Interviewer: One target arginine lies amid three residues of the nanobody's CDR3 loop, a tyrosine and two acids. It belongs to an Hpt domain-containing protein from Brevundimonas.

The target sequence, possibly one domain of that protein, is: MSGIPEALRARFVERCRADLETLEGRPDQGVLHRLAHGLSGAGGTFGHPEISGAAGRIDDVLADGGEPEPGDLDALADALRAVIRSAG

The starting nanobody is: QVQLQESGGGLVQAGGSLRLSCAASGNILEYLTVGWYRQAPGKEREFVASITRGGSTNYADSVKGRFTISRDNAKNTVYLQMNSLKPEDTAVYYCAVSLYDYADDEDEVDYWGQGTQVTVSS

Modelled complex:
């Protein structure tokens, strides 16, 4: 049984909704980097490896000074949508 | 639903020490990054210190070497040990928590405590 309280899981879903809105708004690379880094860590903590995987790939590319692949951005958005749908 | 309770504030002479505590409802702090902020009258709230889920710490330059943040997950509590206090440290101190590792950015804070007053007299 997971030890993570429902209130924290619910708050994570709220953060996912806000992060999806930010991501869909085509953020500058600084905003995107912060978003990806936060989701890369939190996704794993809260049991969503699909989020942490996609966010981690974006985070790694941005840390190296590169530009993320459009497919990884789409994968992150899809993972966020899936979390939001399963919570609703 | 998540409630944070600070304690340990008070009046102390310059050069003295205080230890602030932050406890949460439920045993949740092990899943969170915890930080301390402070706000002096007429000033913007400022970051003081944070400790991540993994135990990594970060400090504002103004408190480095004087303040130490630590966590005790068994007690579901985070501490701020404040040594060599100065009148400039006078402020309301707030416990802050984040689901992300960015407690040093107040826009990333998910929950705030009520605050505890620290007053350092000269």
């Amino acid at each position: 049984m997971s030890g993570i309280p429902e209130a924290l899981r619910a708050r994570f879903v709220e953060r996912c909704r806000a992060d999806l809105e930010t991501l869909e708004g085509r953020p500058d690379q600084g905003v995107l980097h912060r978003l990806a880094h936060g989701l890369s860590g939190a996704g794993g903590t809260f049991g969503h490896p699909e989020i942490s995987g996609a966010a981690g790939r974006i985070d790694d590319v941005l840390a190296d000074g590169g530009e993320p692949e459009p497919g990884d951005l789409d994968a992150l958005a899809d993972a966020l949508r899936a979390v939001i749908r399963s919570a609703g | 639903q998540v409630q944070l309770q600070e304690s340990g504030g008070g009046l102390v002479q310059a050069g003295g020490s205080l230890r602030l505590s932050c406890a949460a409802s439920g045993n949740i702090l092990e899943y969170l990054t915890v930080g301390w902020y402070r706000q002096a009258p007429g000033k913007e709230r400022e970051f003081v210190a944070s400790i991540t889920r993994g135990g990594s710490t970060n400090y504002a330059d103004s408190v480095k070497g004087r303040f130490t943040i630590s966590r005790d997950n068994a007690k579901n509590t985070v501490y701020l040990q404040m040594n060599s206090l100065k009148p400039e440290d006078t402020a309301v101190y707030y416990c802050a928590v984040s689901l992300y590792d960015y407690a040093d950015d107040e826009d990333e804070v998910d929950y705030w405590g009520q605050g505890t007053q620290v007053t350092v007299s000269s």

How do they meet?

Designer: That arginine is R15, numbering each chain sequentially rather than by an antibody scheme. Binder Y100 lies against it, and binder E108 and D110 form salt bridges with it. CDR3 covers a helical surface, while CDR1 meets target G3, I4, P5 and L8. All structures and binding effects here are computed, and none is measured. Each round mutates the parent sequence, meaning the best binder so far.

Interviewer: What happens with Y31W and Y100D together?

Designer: Predicted binding is far weaker. In the parent, Y31 hydrogen-bonds to the target's G3 backbone and touches I4, P5 and L8. Binder Y100 rests on target R15, G38, L39 and A42 and hydrogen-bonds to D19. The variant cannot be placed reliably. Aspartate might repel target D19, but the two mutations aren't separated.

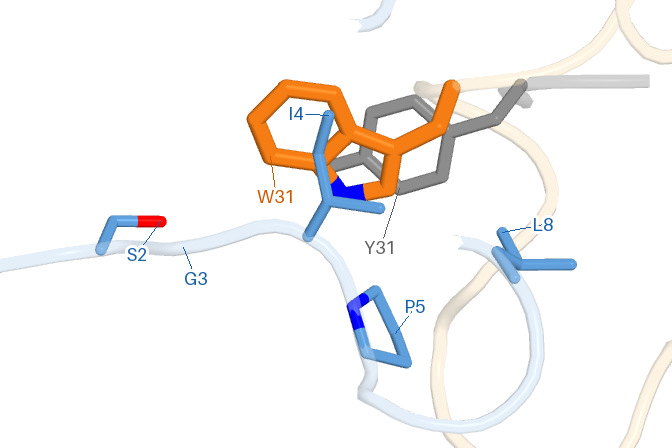
Y31W beside target G3, I4, P5 and L8, with the old side chain gray, the new one orange and target residues blue. In every panel, a dashed line is a polar contact in that particular model; the text goes by what most predictions agree on, which may be fewer bonds.

Interviewer: And D110A alone?

Designer: It greatly weakens predicted binding. D110, in CDR3, forms salt bridges with target R11 and R15, and with alanine no dependable complex emerges. In this parent, pairing with those arginines seems important.

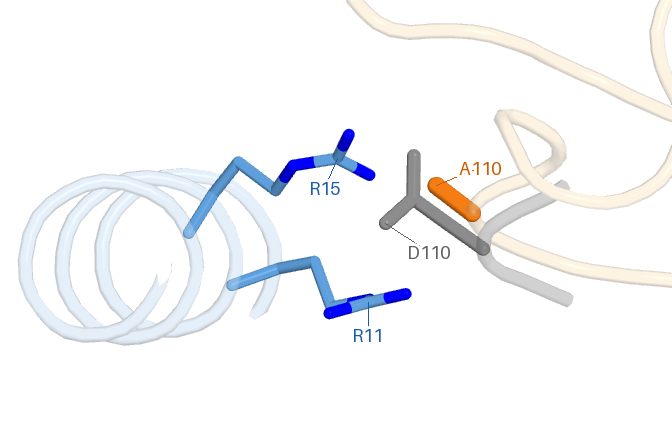
D110A with target R11 and R15.

Interviewer: What about Y100L with D110K?

Designer: Again predicted binding is much weaker, and the starting design remains the parent. No convincing arrangement appears. Leucine cannot make tyrosine's hydrogen bond to target D19, and lysine would bring positive charge toward target R11 and R15. Either could be responsible.

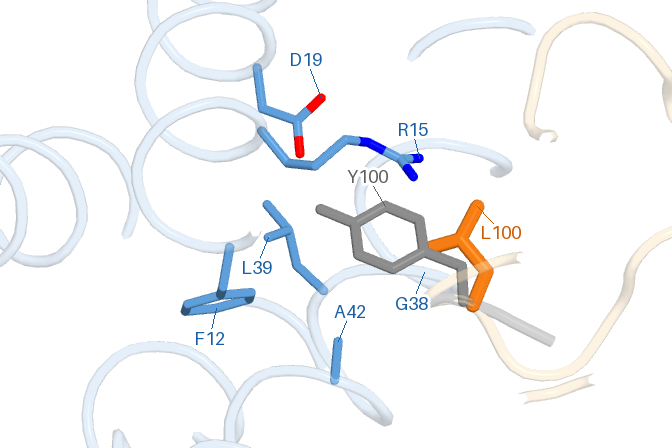
Y100L laid onto the earlier design's pose, with target R15, D19, G38, L39 and A42.

Interviewer: How does Y31W fare alongside E108Y?

Designer: Predicted binding is stronger, and both mutations enter the parent sequence. W31 gives up the hydrogen bond to target G3 but spreads its larger ring over G3, I4, P5 and L8. Binder E108 had salt bridges to target R15 and R34, whereas Y108 only grazes those two, D19 and L35. The backbone hydrogen bond to target R15 passes from binder position 108 to D107, and binder L99 now reaches target L8. Better packing may outweigh the lost charge pairs, though neither mutation earns the credit alone.

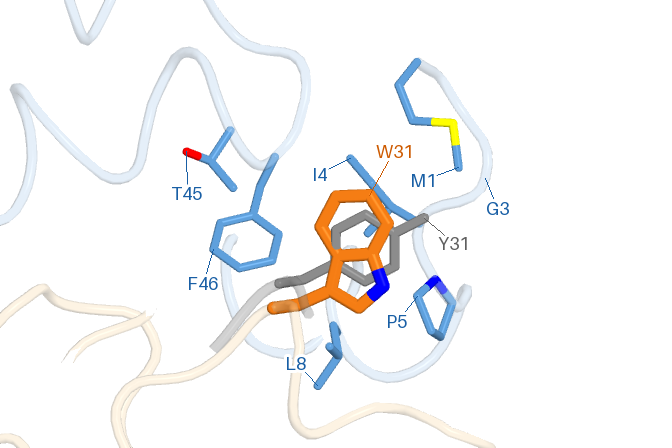
Y31W among target G3, I4, P5, L8, T45 and F46.

Interviewer: What does S56G do in CDR2?

Designer: Predicted binding is essentially unchanged, so the parent keeps serine. Neither residue holds a lasting contact with the target. Binder L99 slips off target L8, apparently at little cost.

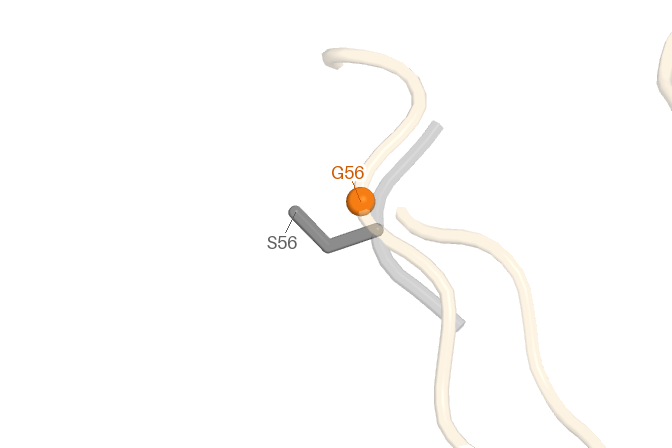
S56G, with no target residue near enough to draw.

Interviewer: Suppose W31Y is combined with D110Q?

Designer: The pair is predicted to bind far more weakly. Y31 touches only target I4 and L8, giving up G3 and P5, and binder L99 loses target L8. Q110 still leans on target R11, but its neutral amide cannot keep the salt bridges to R11 and R15. Both loops lose contacts, so the blame can't be divided.

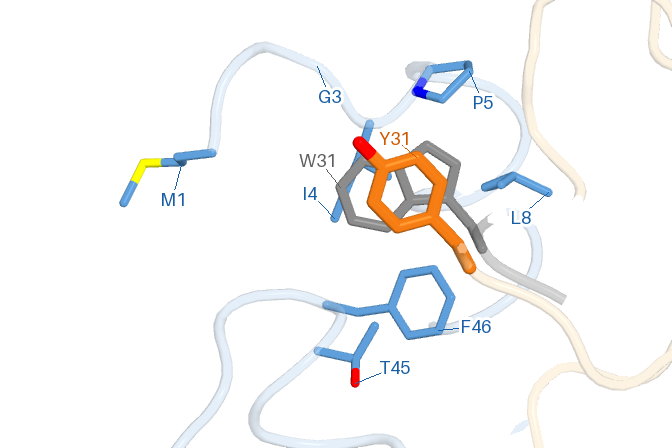
W31Y with target G3, I4, P5 and L8.

Interviewer: What comes of I28K in CDR1?

Designer: Much weaker predicted binding. I28 sits against target P5 and L8, while lysine merely brushes L8. Binder N27 picks up a contact with that leucine, and binder L99 loses one. This nonpolar patch probably suits a branched hydrocarbon better than a flexible, charged side chain.

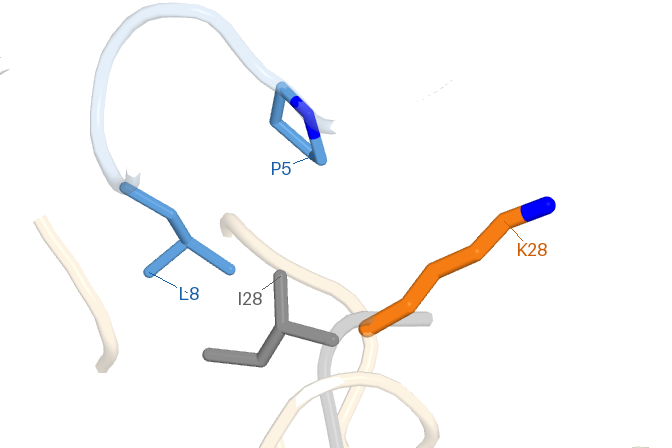
I28K beside target P5 and L8.

Interviewer: And W31Y with Y108D?

Designer: Predicted binding is weaker. Y31 keeps target I4, P5 and L8 but not G3. D108 replaces tyrosine's light contacts with salt bridges to target R15 and R34, while binder D107 loses its backbone bond to target R15 and binder L99 leaves target L8. This roughly reverses the earlier double mutation, and added salt bridges don't ensure a gain.

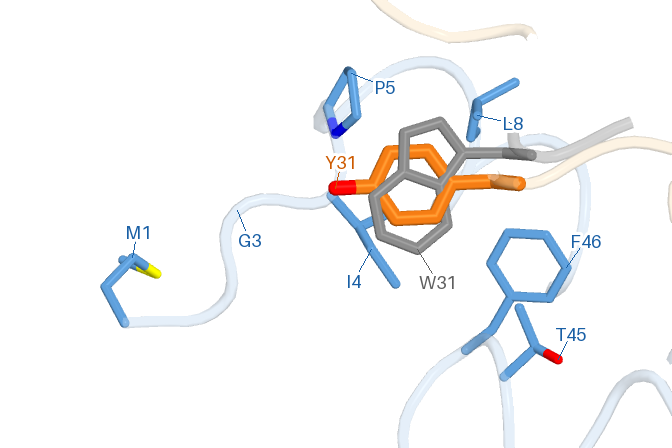
W31Y near target G3, I4, P5, L8 and F46.

Interviewer: How about L99Y in CDR3?

Designer: Predicted binding falls sharply. L99 nestles among target L8, R11, F12 and F46, and the tyrosine variant has no trustworthy placement. I infer that this largely hydrophobic spot accommodates leucine better than a longer, rigid ring with a polar tip.

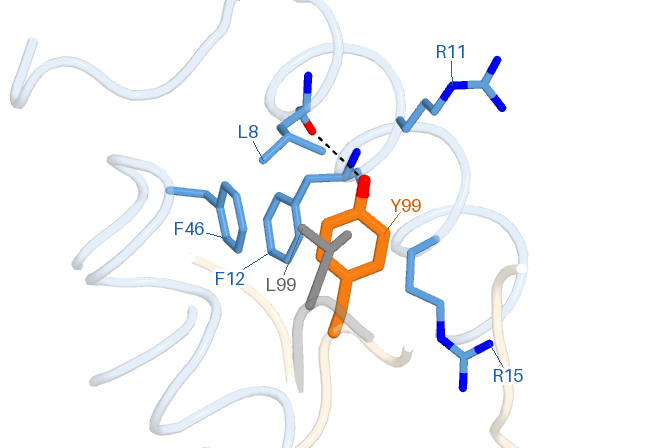
L99Y among target L8, R11, F12, R15 and F46.

Interviewer: What does Y108N show?

Designer: It weakens predicted binding. Tyrosine skims target R15, D19, R34 and L35, and asparagine skims only R15. Binder D107 again loses its bond to target R15, and binder L99 its contact with target L8. Since aspartate at 108 came with the same losses, the ring may help position the loop despite its light touch.

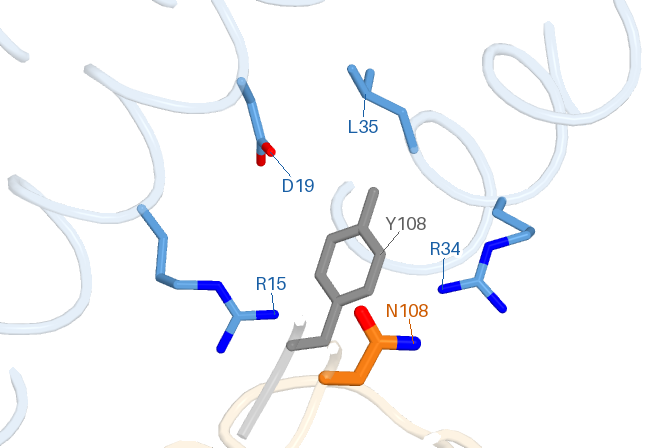
Y108N with target R15, D19, R34 and L35.

Interviewer: And Y100V?

Designer: The prediction is weaker binding. Valine touches target R15, G38 and A42 but lacks tyrosine's contact with L39 and hydrogen bond to D19. Binder D107's backbone bond goes too, although binder R53 gains contact with target T45. Glycine and alanine leave room on a helix surface, and tyrosine seems suited to filling it while reaching the acid with its hydroxyl.

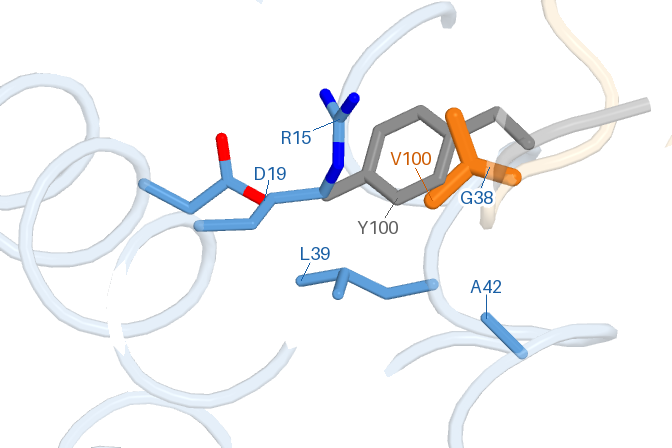
Y100V with target R15, D19, G38, L39 and A42.

Interviewer: What is the effect of D107E?

Designer: Predicted binding stays about level, and the parent retains D107. Both residues hydrogen-bond to target R15 through the backbone, which may be why side-chain length matters little. Binder R53 and D105 gain contacts with target T45 and R34 respectively, while binder L99 loses target L8.

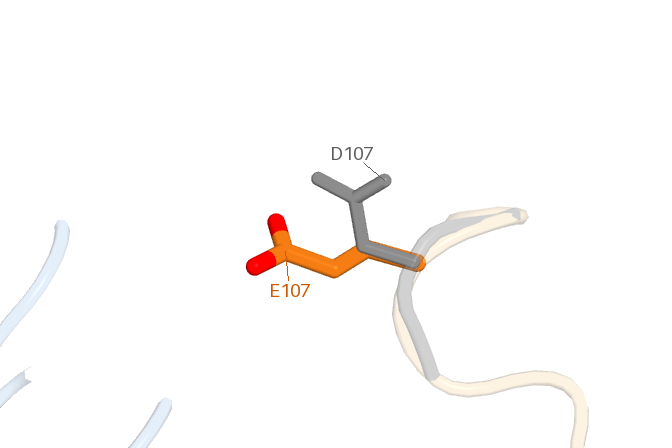
D107E, with no target residue within drawing range.

Interviewer: What about A103L, also in CDR3?

Designer: It strengthens predicted binding, so L103 joins W31 and Y108 in the parent sequence. Neither alanine nor leucine touches the target consistently, so the contacts don't explain the gain.

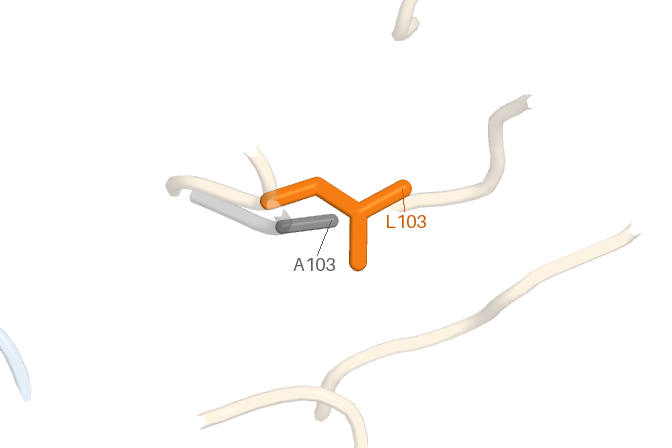
A103L, with no target residue close enough to show.

Interviewer: How does D110A behave in this parent?

Designer: Predicted binding is now stronger, and the mutation is carried forward. The salt bridges to target R11 and R15 disappear, but A110 stays against R11 and adds a backbone hydrogen bond to it. Binder D101 gains a hydrogen bond to target H37, while binder L99 loses target L8 and binder D105 loses a salt bridge to target R34.

The same mutation was very costly in the starting design. Y31W, E108Y and A103L have arrived since, and perhaps they let the loop settle without that acid, though which of them matters is unresolved.

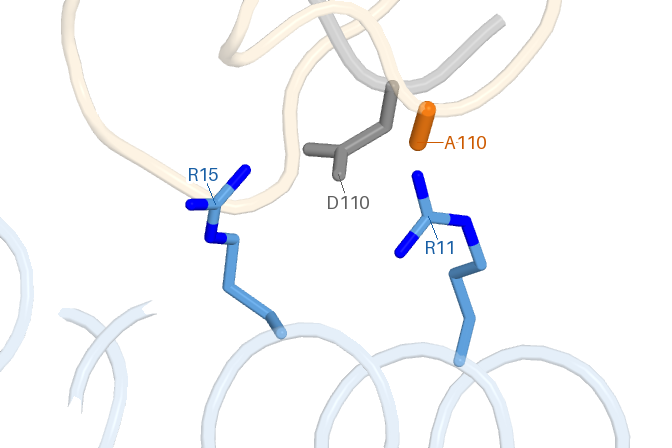
D110A beside target R11 and R15.

Interviewer: What happens with R53K and L99R?

Designer: Binding is predicted to be far weaker. The parent's R53, in CDR2, hydrogen-bonds to target T45, and its L99 lies against target R11, F12 and F46. The variant finds no reliable position. An arginine at 99 would put charge beside two phenylalanines and another arginine, a plausible problem, but R53K may contribute.

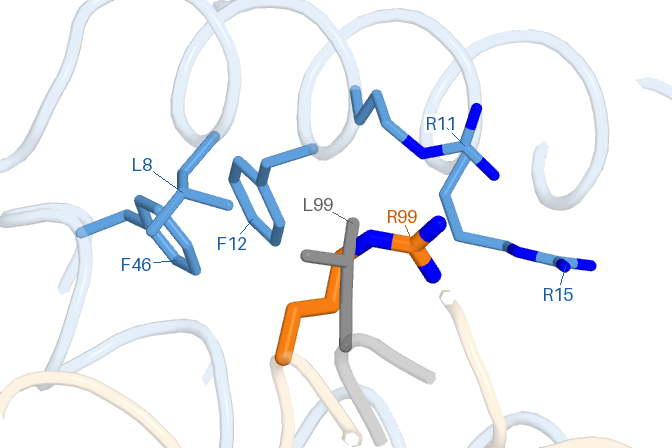
L99R among target L8, R11, F12, R15 and F46.

Interviewer: And Y111V, at the end of CDR3?

Designer: Predicted binding weakens. Valine touches target R11 as tyrosine does, but neighbouring binder A110 stops packing against that arginine. The broad ring may help hold this stretch of loop along it.

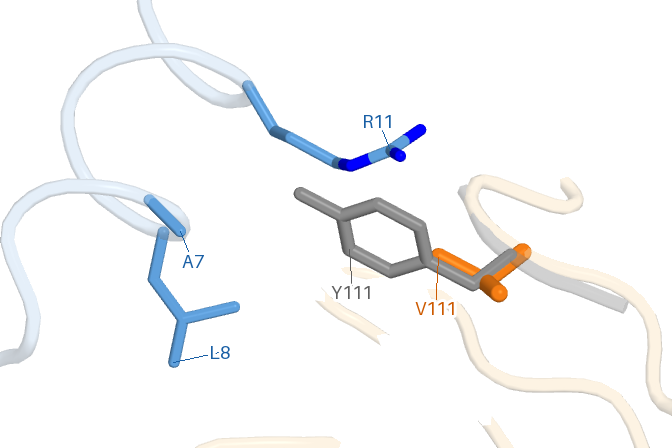
Y111V with target A7, L8 and R11.

Interviewer: What does L32F do in CDR1?

Designer: It makes predicted binding much weaker. Leucine touches only target L8, while phenylalanine reaches I4, L8, T45 and F46. Binder V109 also gains a backbone bond to target R11, and binder Y111 meets target L8. However, binder I28 loses target P5 and L8, and binder W31 loses that proline too. The bulkier ring seems to displace its neighbours, whose contacts may be worth more than the new ones.

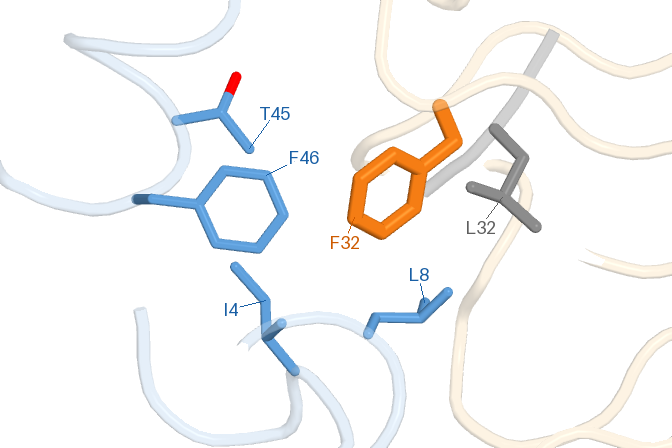
L32F with target I4, L8, T45 and F46.

Interviewer: How about R53Q together with Y111V?

Designer: That gives weaker predicted binding. Q53 loses arginine's hydrogen bond to target T45 and makes no lasting replacement. V111 hardly reaches target R11, and binder A110 again stops packing there. Y111V is unfavorable alone, so the cost of R53Q is unclear.

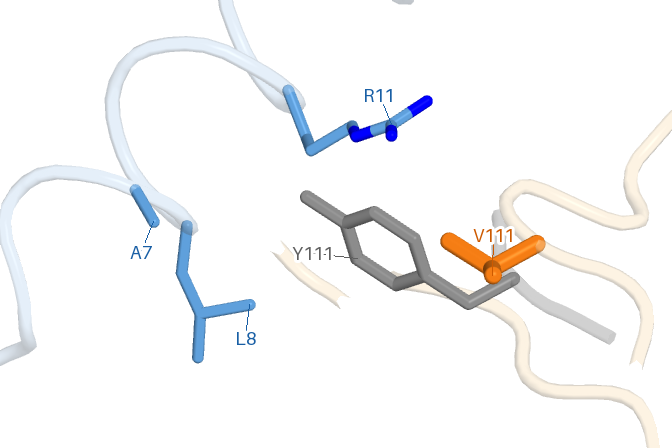
Y111V near target A7, L8 and R11.

Interviewer: And Y102H?

Designer: Predicted binding is weaker, so tyrosine stays. Y102, in CDR3, lies across target R34, H37 and G38 and hydrogen-bonds to the R34 backbone. Histidine keeps only the packing against R34, probably because its smaller ring lacks the reach.

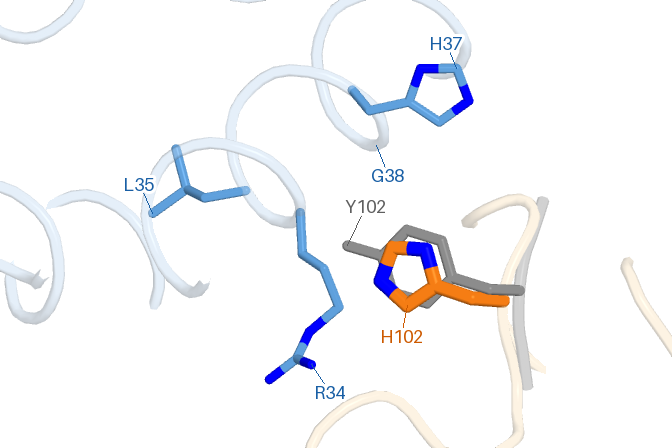
Y102H with target R34, L35, H37 and G38.

Interviewer: Which design comes out best overall?

Designer: The one carrying Y31W, A103L, E108Y and D110A, whose predicted binding is far stronger than the starting nanobody's.

Its sequence is: QVQLQESGGGLVQAGGSLRLSCAASGNILEWLTVGWYRQAPGKEREFVASITRGGSTNYADSVKGRFTISRDNAKNTVYLQMNSLKPEDTAVYYCAVSLYDYLDDEDYVAYWGQGTQVTVSS

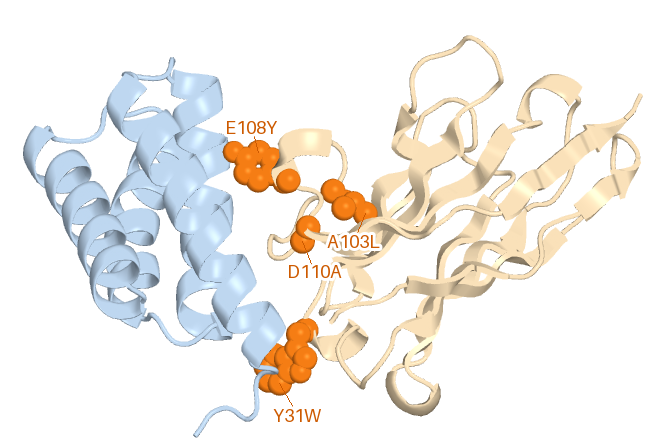
The whole final complex, with the target pale blue, the binder pale orange and side chains that differ from the start as orange spheres.

Interviewer: So what does this target want from a binder?

Designer: The predictions favor well-fitted hydrophobic side chains around target P5 and L8: isoleucine at binder position 28, leucine at 32, and tryptophan at 31, though that tryptophan is never tested alone. They favor leucine at binder 99 against target F12 and F46. Tyrosines at binder 100 and 102 combine packing with hydrogen bonds to target D19 and the R34 backbone, and those at binder 108 and 111 lie against target R15 and R11.

Although the site is rich in arginine, the predictions don't simply favor acids. Binder D104 pairs with target R34 in the best design, but target R15 and R11 are held by packing and by backbone hydrogen bonds with binder D107 and A110. That alanine is favored only with the other mutations present, and leucine at 103 helps for reasons the contacts don't reveal.

The predictions argue against lysine at binder 28, phenylalanine at 32, tyrosine and probably arginine at 99, and the smaller replacements tried for the tyrosines at 100, 102, 108 and 111.